Design review of a minibinder against TsaE

Target sequence: MTDHRMLTTVDDTEALGRELAGQLQAGDLVILDGPLGAGKTALTRGIAAGLGVEGRVSSPTFIIARQHRAGAHPGAVALVHVDAYRLGGDLDELDALDLDTDLDHAVVVVEWGLGVVEHLADRHLRVQLRREPESDVRTAEWEWIAAN

Starting binder, 75 residues: PLRLADYEELIRGKFVMRQPDGRLLKVYVVLNPKGDPDDPFDRYRVLAHEPGGELIELAPDDPIFRFFVRIIANQ

In silico complex, binder last:
């Protein structure tokens, strides 16, 4: 079942991220797909806020992966944020990140992860972000995908 | 020899970065319990290794040290 949302502002994208965090727990893999500027990092900021992580989510070009510790409140969950585009398709470098170990303790969110990281989990939340032609509006579609 | 397990509870930041030469570097910002809490460059130590490589400690004047300590100190 695929869910759909129209996102008029960056605040809407972050709010969706907070909403999605309510479906997530340590061990969950989230794959964010969509073109540059579609809101993947803003969605990740929303997820991080909903999970209660420490620190700010940003996307400096040279940082490939960052762990955000769970904050102090009960029920907070750690987040590992990865940008797979910056690995350039190098599977040995992907393996060097040890994301399977991170899944033991965190939600792992991978930007540009479609076709690259699905093997890491028995299921994942796939989020497709799109920018509408001739508009600043974004749309999101998301679905839990189970391995067959 | 440095071992990450000795710093597990002191880790405050954990990153993977692309170096200018194209190689990956794993970077860990750890609390320095004996450091001056009012000086972020003394409050923290930075450990790093390439994947499969030896863990080393970065000096406080290293640009990588300063960049990542500023991230952690400002959160």
């Amino acid at each position: 079942m695929t869910d759909h949302r129209m996102l008029t502002t960056v605040d809407d994208t972050e709010a969706l991220g907070r909403e999605l965090a309510g479906q997530l727990q340590a061990g969950d893999l989230v794959i964010l797909d969509g073109p540059l500027g579609a809101g993947k990092t803003a969605l990740t900021r929303g997820i991080a806020a909903g999970l209660g992580v420490e620190g700010r989510v940003s996307s400096p070009t040279f940082i490939i992966a960052r762990q955000h510790r769970a904050g102090a409140h009960p029920g907070a969950v750690a987040l590992v944020h990865v940008d797979a585009y910056r690995l350039g398709g190098d599977l040995d470098e992907l393996d060097a990140l040890d994301l399977d170990t991170d899944l033991d303790h965190a939600v792992v969110v991978v930007e540009w992860g479609l076709g690259v990281v699905e093997h890491l989990a028995d299921r994942h939340l796939r989020v497709q972000l799109r920018r509408e032609p001739e508009s600043d509006v974004r749309t999101a579609e998301w679905e839990w995908i189970a391995a067959n | 020899p440095l071992r990450l397990a000795d710093y597990e509870e002191l880790i405050r930041g954990k990153f993977v970065m692309r170096q200018p030469d194209g190689r990956l570097l794993k970077v860990y910002v750890v609390l320095n319990p004996k450091g001056d809490p009012d000086d972020p460059f003394d409050r923290y130590r930075v450990l790093a290794h390439e994947p499969g490589g030896e863990l080393i400690e970065l000096a406080p004047d290293d640009p990588i040290f300063r960049f990542f300590v500023r991230i952690i100190a400002n959160q």

The target is the tRNA threonylcarbamoyladenosine biosynthesis protein TsaE from Nocardiaceae. The binder's first strand pairs with the target strand running from Ile64 to Gln67. On one side, the binder's second helix covers the target's Phe62 and Ile63. On the other, its second strand meets the target's Glu93, Ala96 and Asp98. All structures and binding effects here are computed, and none is measured.

Round 1 makes F68Y and I71M in the binder's second helix, where Phe68 rests on the target's Ile63 and Ile71 grazes Ile63 and Arg66. Predicted affinity holds steady. Tyr68 keeps the ring contact and Met71 lies more fully against both partners, apparently without net benefit. The starting sequence remains the working design.

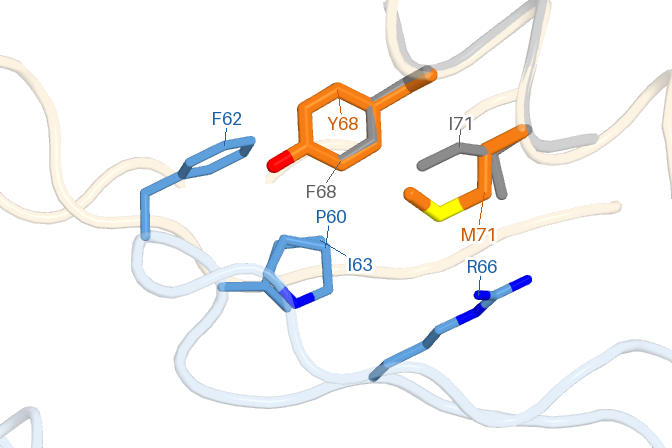
F68Y and I71M near the target's Pro60, Phe62, Ile63 and Arg66, with old side chains gray, new ones orange and target residues blue. Dashes in these pictures mark polar contacts in a single prediction; the discussion ignores those that don't recur across predictions.

Round 2 makes D42S at a binder loop residue with no lasting target contact. The variant is predicted to bind better and becomes the working design. Ser42 also stays clear of the target, so contacts do not explain the gain.

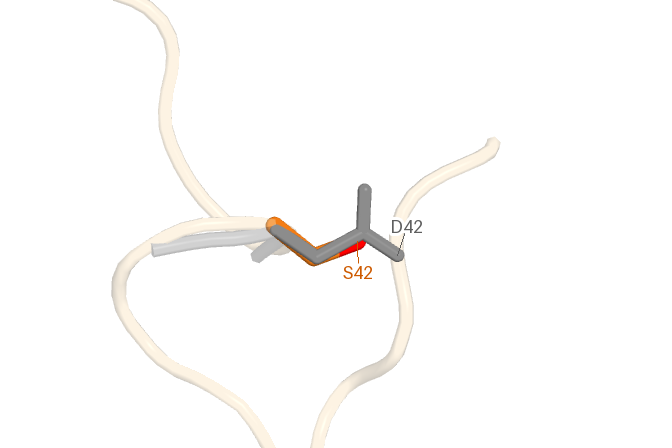
D42S, with no target residue near enough to draw.

Round 3 makes F67I and F68V, replacing the helix rings that lie against the target's Phe62 and Ile63, respectively. The pair is modelled as affinity-reducing and is dropped. Ile67 still reaches Phe62, but Val68 loses Ile63, despite new packing by the binder's Phe15 and Arg18. Shorter reach at 68 may contribute, as may the poorer fit of beta-branched residues in helices.

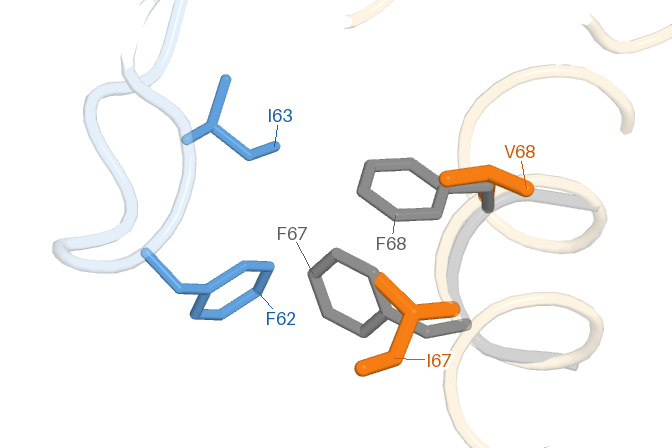
F67I and F68V beside the target's Phe62 and Ile63.

Round 4 makes F68T alone, again replacing the ring on the target's Ile63. Predicted affinity declines, and the working design stands. Thr68 holds no stable target contact, suggesting it is too small and polar to cover this hydrophobic spot.

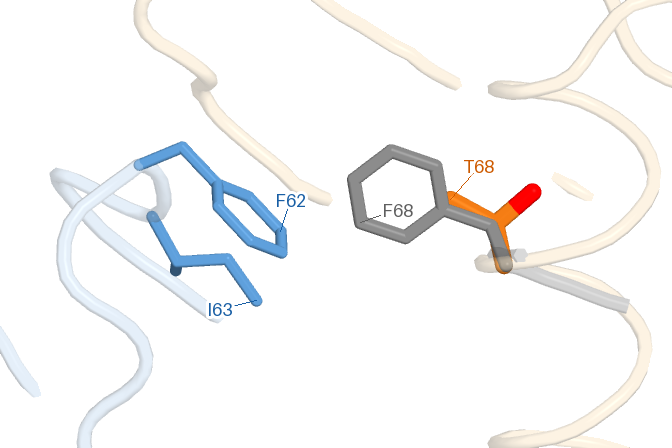
F68T beside the target's Phe62 and Ile63.

Round 5 combines K14R with F68P. In the working design, strand residue Lys14 pairs its backbone with the target's Gln67 and forms a salt bridge with Asp102, while Phe68 covers Ile63. The variant is expected to bind far worse and is rejected. Arg14 adds a hydrogen bond to Gln67 but gives up the salt bridge. Pro68 leaves Ile63, and the binder's Gln75 loses its hydrogen bond to the target's Arg66. Proline may distort the helix, though neither substitution is tested alone.

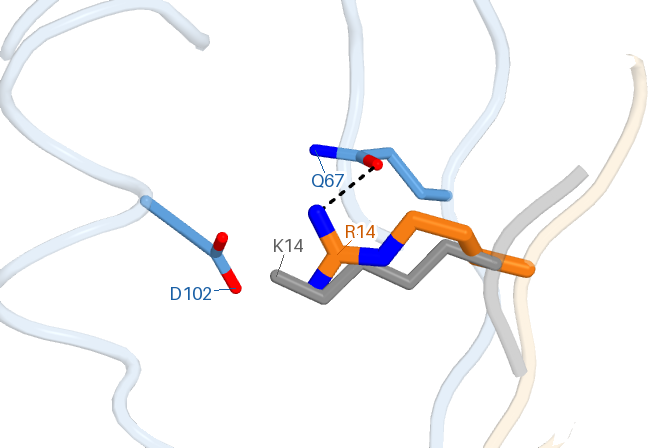
K14R with the target's Gln67 and Asp102.

Round 6 makes D21A in a binder loop that has no consistent target contact. The change is computed to enhance affinity and joins the working design. Ala21 makes no contact either. Like D42S it removes a negative charge, which might help near the target's acidic residues, but no direct interaction accounts for the result.

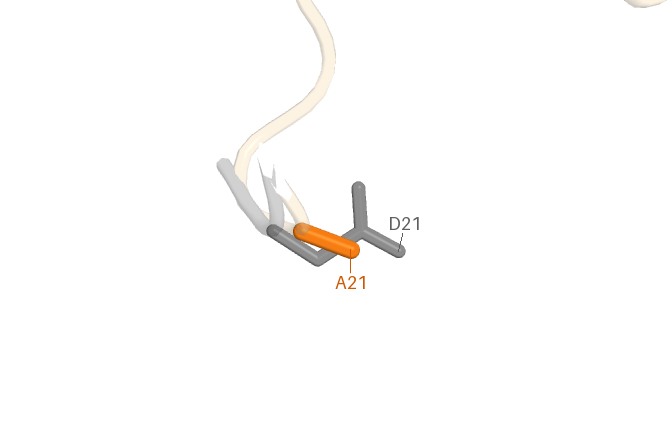
D21A, with no target residue within drawing range.

Round 7 makes F68L, putting an aliphatic side chain in place of the ring on the target's Ile63. Predicted affinity falls sharply, so Phe68 stays. Leu68 only brushes Ile63, which the binder's Phe15 now contacts. In this version of the binder, leucine seems not to replace the ring's broad surface.

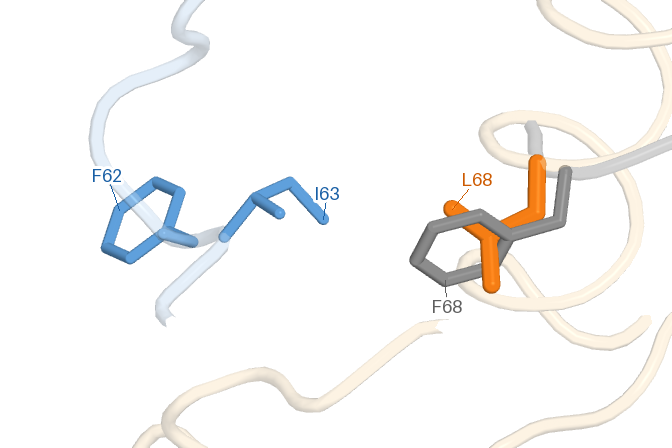
F68L beside the target's Phe62 and Ile63.

Round 8 makes R12H, K14Y, L24F and K26Y across the binder's first two strands. Arg12 sits near the target's like-charged Arg69, and Leu24 lies against Glu93. Lys14 binds the target's Gln67 and Asp102, while Lys26 engages the Ala96 backbone and Asp98. The variant is predicted to bind far worse and is discarded. No reliable pose emerges. Lost salt bridges and added bulk are plausible causes, but cannot be separated.

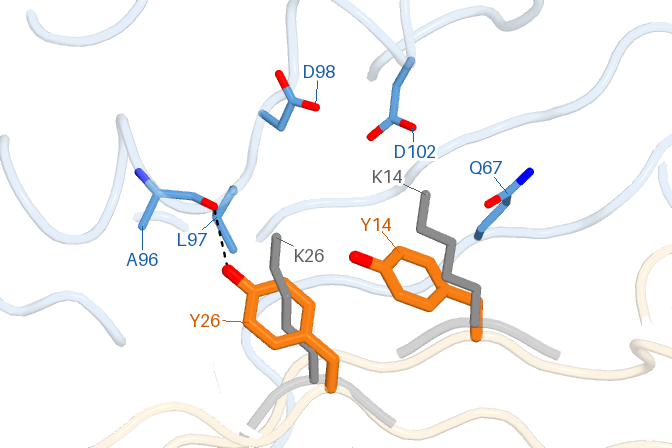
K14Y and K26Y with the target's Gln67, Ala96, Leu97, Asp98 and Asp102.

Round 9 makes F68M, offering the target's Ile63 a flexible chain instead of a ring. The change is modelled as strongly affinity-reducing and is not kept. Met68 still contacts Ile63, and the binder's Phe15 and Phe67 add packing on the target's Ile63 and Pro60, respectively. The contacts do not explain so large a loss.

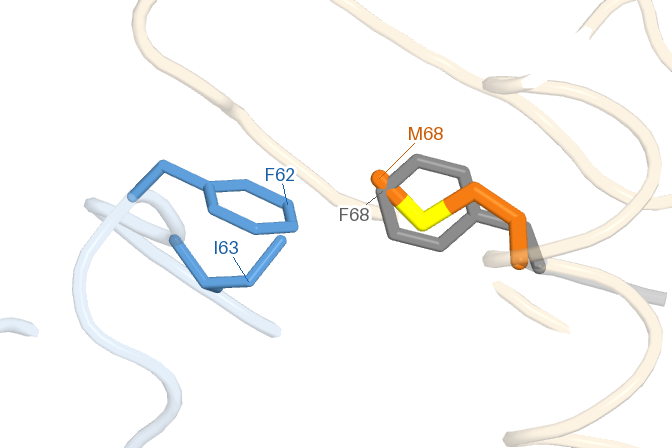
F68M beside the target's Phe62 and Ile63.

Round 10 makes V16F in the binder's first strand. Val16 forms backbone hydrogen bonds with the target's Ile64 and Ala65 and nestles against them and Leu97. Predicted affinity drops steeply, and Val16 is retained. The variant cannot be placed with confidence, probably because the ring overfills the space and disrupts strand pairing.

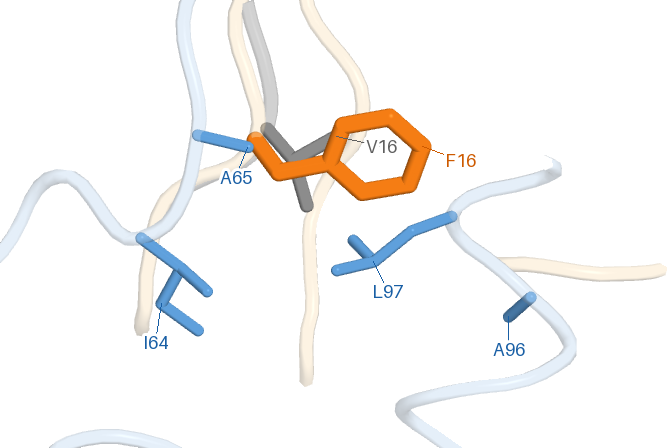
V16F among the target's Ile64, Ala65, Ala96 and Leu97.

Round 11 makes F68D at the helix position covering the target's Ile63. The variant is expected to bind far worse and is set aside. It yields no trustworthy pose, consistent with the cost of forcing a carboxylate against a hydrophobic surface.

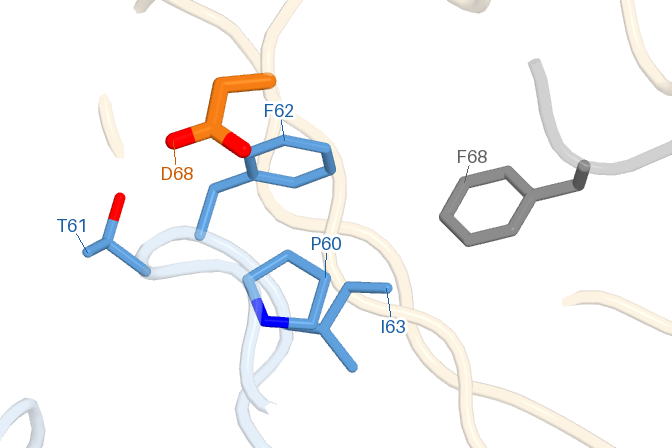
F68D laid onto the earlier design's pose, near the target's Pro60, Thr61, Phe62 and Ile63.

Round 12 makes F15V, L24Y, F67L and I72V. On the binder's strands, Phe15 lies against the target's Arg66 and Leu24 against Glu93. On its helix, Phe67 covers the target's Phe62 and Ile63, and Ile72 skims Arg66. The set is computed to reduce affinity greatly and is dropped. With no dependable pose, the cause is uncertain, as three hydrophobic side chains shrink while another residue grows.

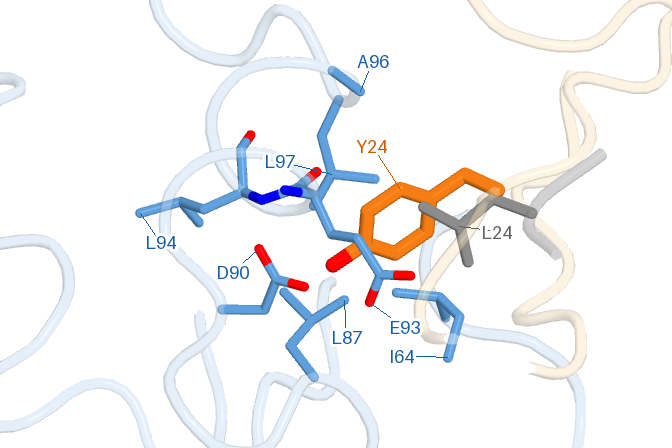
L24Y laid onto the earlier design's pose, near the target's Ile64, Leu87, Glu93, Ala96 and Leu97.

Round 13 makes K14R, Q19N, F41N and F67D. Lys14 engages the target's Gln67 and Asp102, and Phe67 covers Phe62 and Ile63. The binder's strand residue Gln19 and loop residue Phe41 have no regular partners. Predicted affinity improves, and all four enter the working design. Arg14 again trades the salt bridge for a hydrogen bond to Gln67, Asp67 contacts only Phe62, and both asparagines stay clear of the target. The binder's Phe68 and Ile71 now reach Phe62 and its Phe15 reaches Ile63, while Val16 stops packing against Ile64 and Met17 leaves Phe62. This repacking may underlie the gain, but no single substitution can be credited.

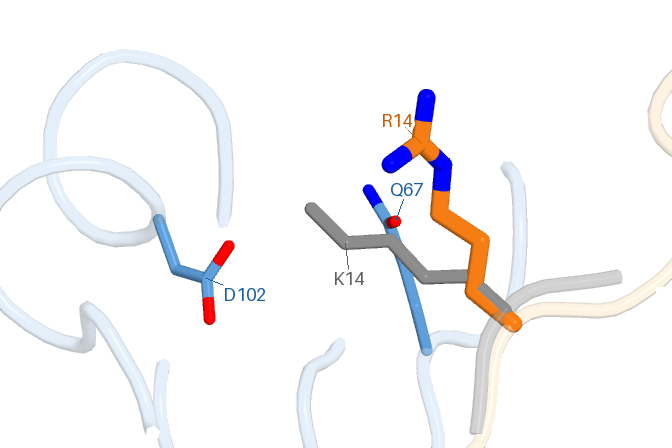
K14R with the target's Gln67 and Asp102.

Round 14 makes I72Q at a helix residue lightly touching the target's Arg66. The variant is predicted to bind worse, so Ile72 stays. Gln72 loses even that contact. The isoleucine may also help hold the helix against the rest of the binder.

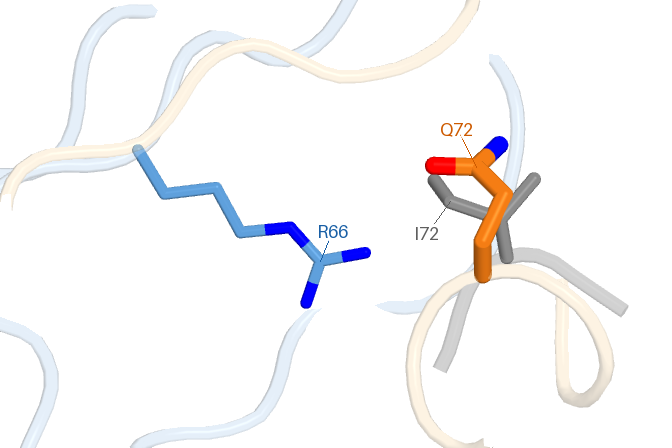
I72Q near the target's Arg66.

Round 15 makes L24I where the binder's second strand leans on the target's Glu93. The change is modelled as affinity-neutral and is not adopted. Ile24 keeps the contact, and the binder's Val16 regains packing against the target's Ile64. A similarly sized aliphatic residue appears to serve equally well.

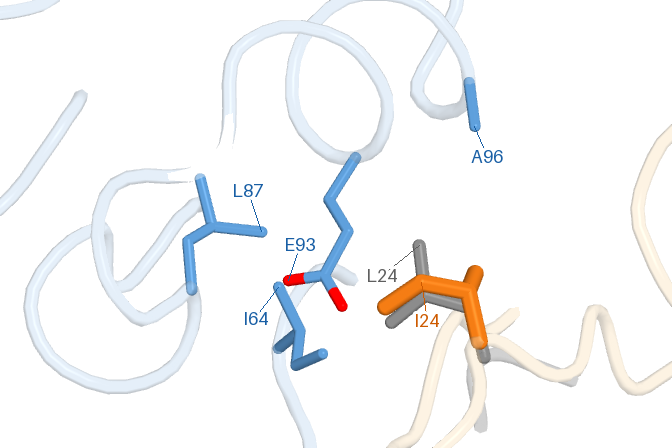
L24I with the target's Ile64, Leu87, Glu93 and Ala96.

Round 16 pairs L24I, beside the target's Glu93, with E54P in a binder loop lacking stable target contact. Predicted affinity is about the same, leaving the working design unchanged. The contact changes match the previous round, and Pro54 adds no evident benefit.

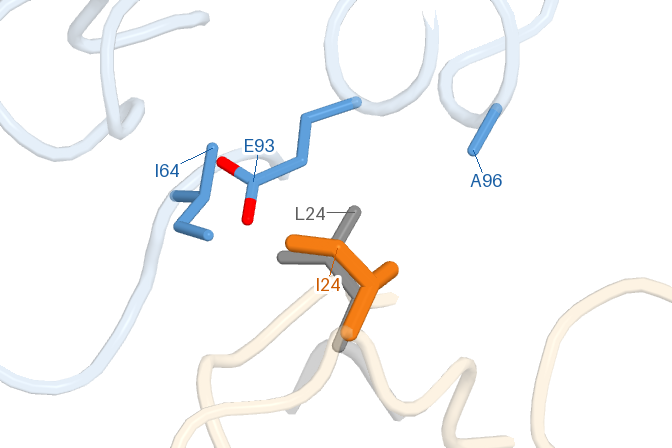
L24I with the target's Ile64, Glu93 and Ala96.

Round 17 combines E54P with F68L. Loop residue Glu54 has no target partner, while Phe68 now covers the target's Phe62 and Ile63. The variant is predicted to bind better, and both substitutions are kept. Pro54 makes no contact, Leu68 touches both target residues only lightly, and the binder's Met17 returns to Phe62. The contrast with round 7 suggests that position 68 depends on its surroundings. Round 13's repacking may have made the ring dispensable, but the contribution of Pro54 is unresolved.

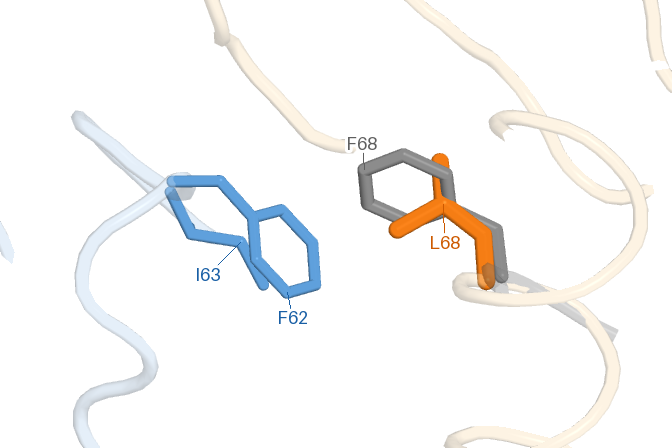
F68L beside the target's Phe62 and Ile63.

This last working design is the best overall, with a confidently modelled interface and far better predicted binding than the start. It carries K14R, Q19N, D21A, F41N, D42S, E54P, F67D and F68L.

Final sequence: PLRLADYEELIRGRFVMRNPAGRLLKVYVVLNPKGDPDDPNSRYRVLAHEPGGPLIELAPDDPIFRDLVRIIANQ

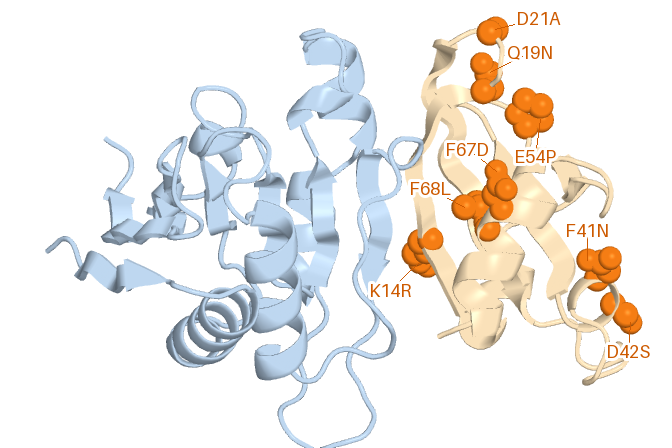
The final complex, with the target pale blue, the binder pale orange and side chains that differ from the start as orange spheres.

The predictions favor a binder strand paired with the target's Ile64, Ala65 and Gln67, with compact valine at binder position 16 and a long basic residue at 14. The binder's Arg18 and Lys26 keep salt bridges to the target's Glu93 and Asp98, though neither is tested alone. Position 24 accepts leucine or isoleucine, and position 72 prefers isoleucine to glutamine.

The predictions also favor hydrophobic cover for the target's Phe62 and Ile63, finally supplied mainly by the binder's Phe15, Met17 and Ile71. Binder position 68 does best with a ring while Phe67 is present, and leucine succeeds only in the later background. Removing the acids at binder positions 21 and 42 helps without direct contact. The models argue against a bulky ring at 16, small, polar or helix-breaking residues at 68, and several aromatic substitutions across the binder's strands at once.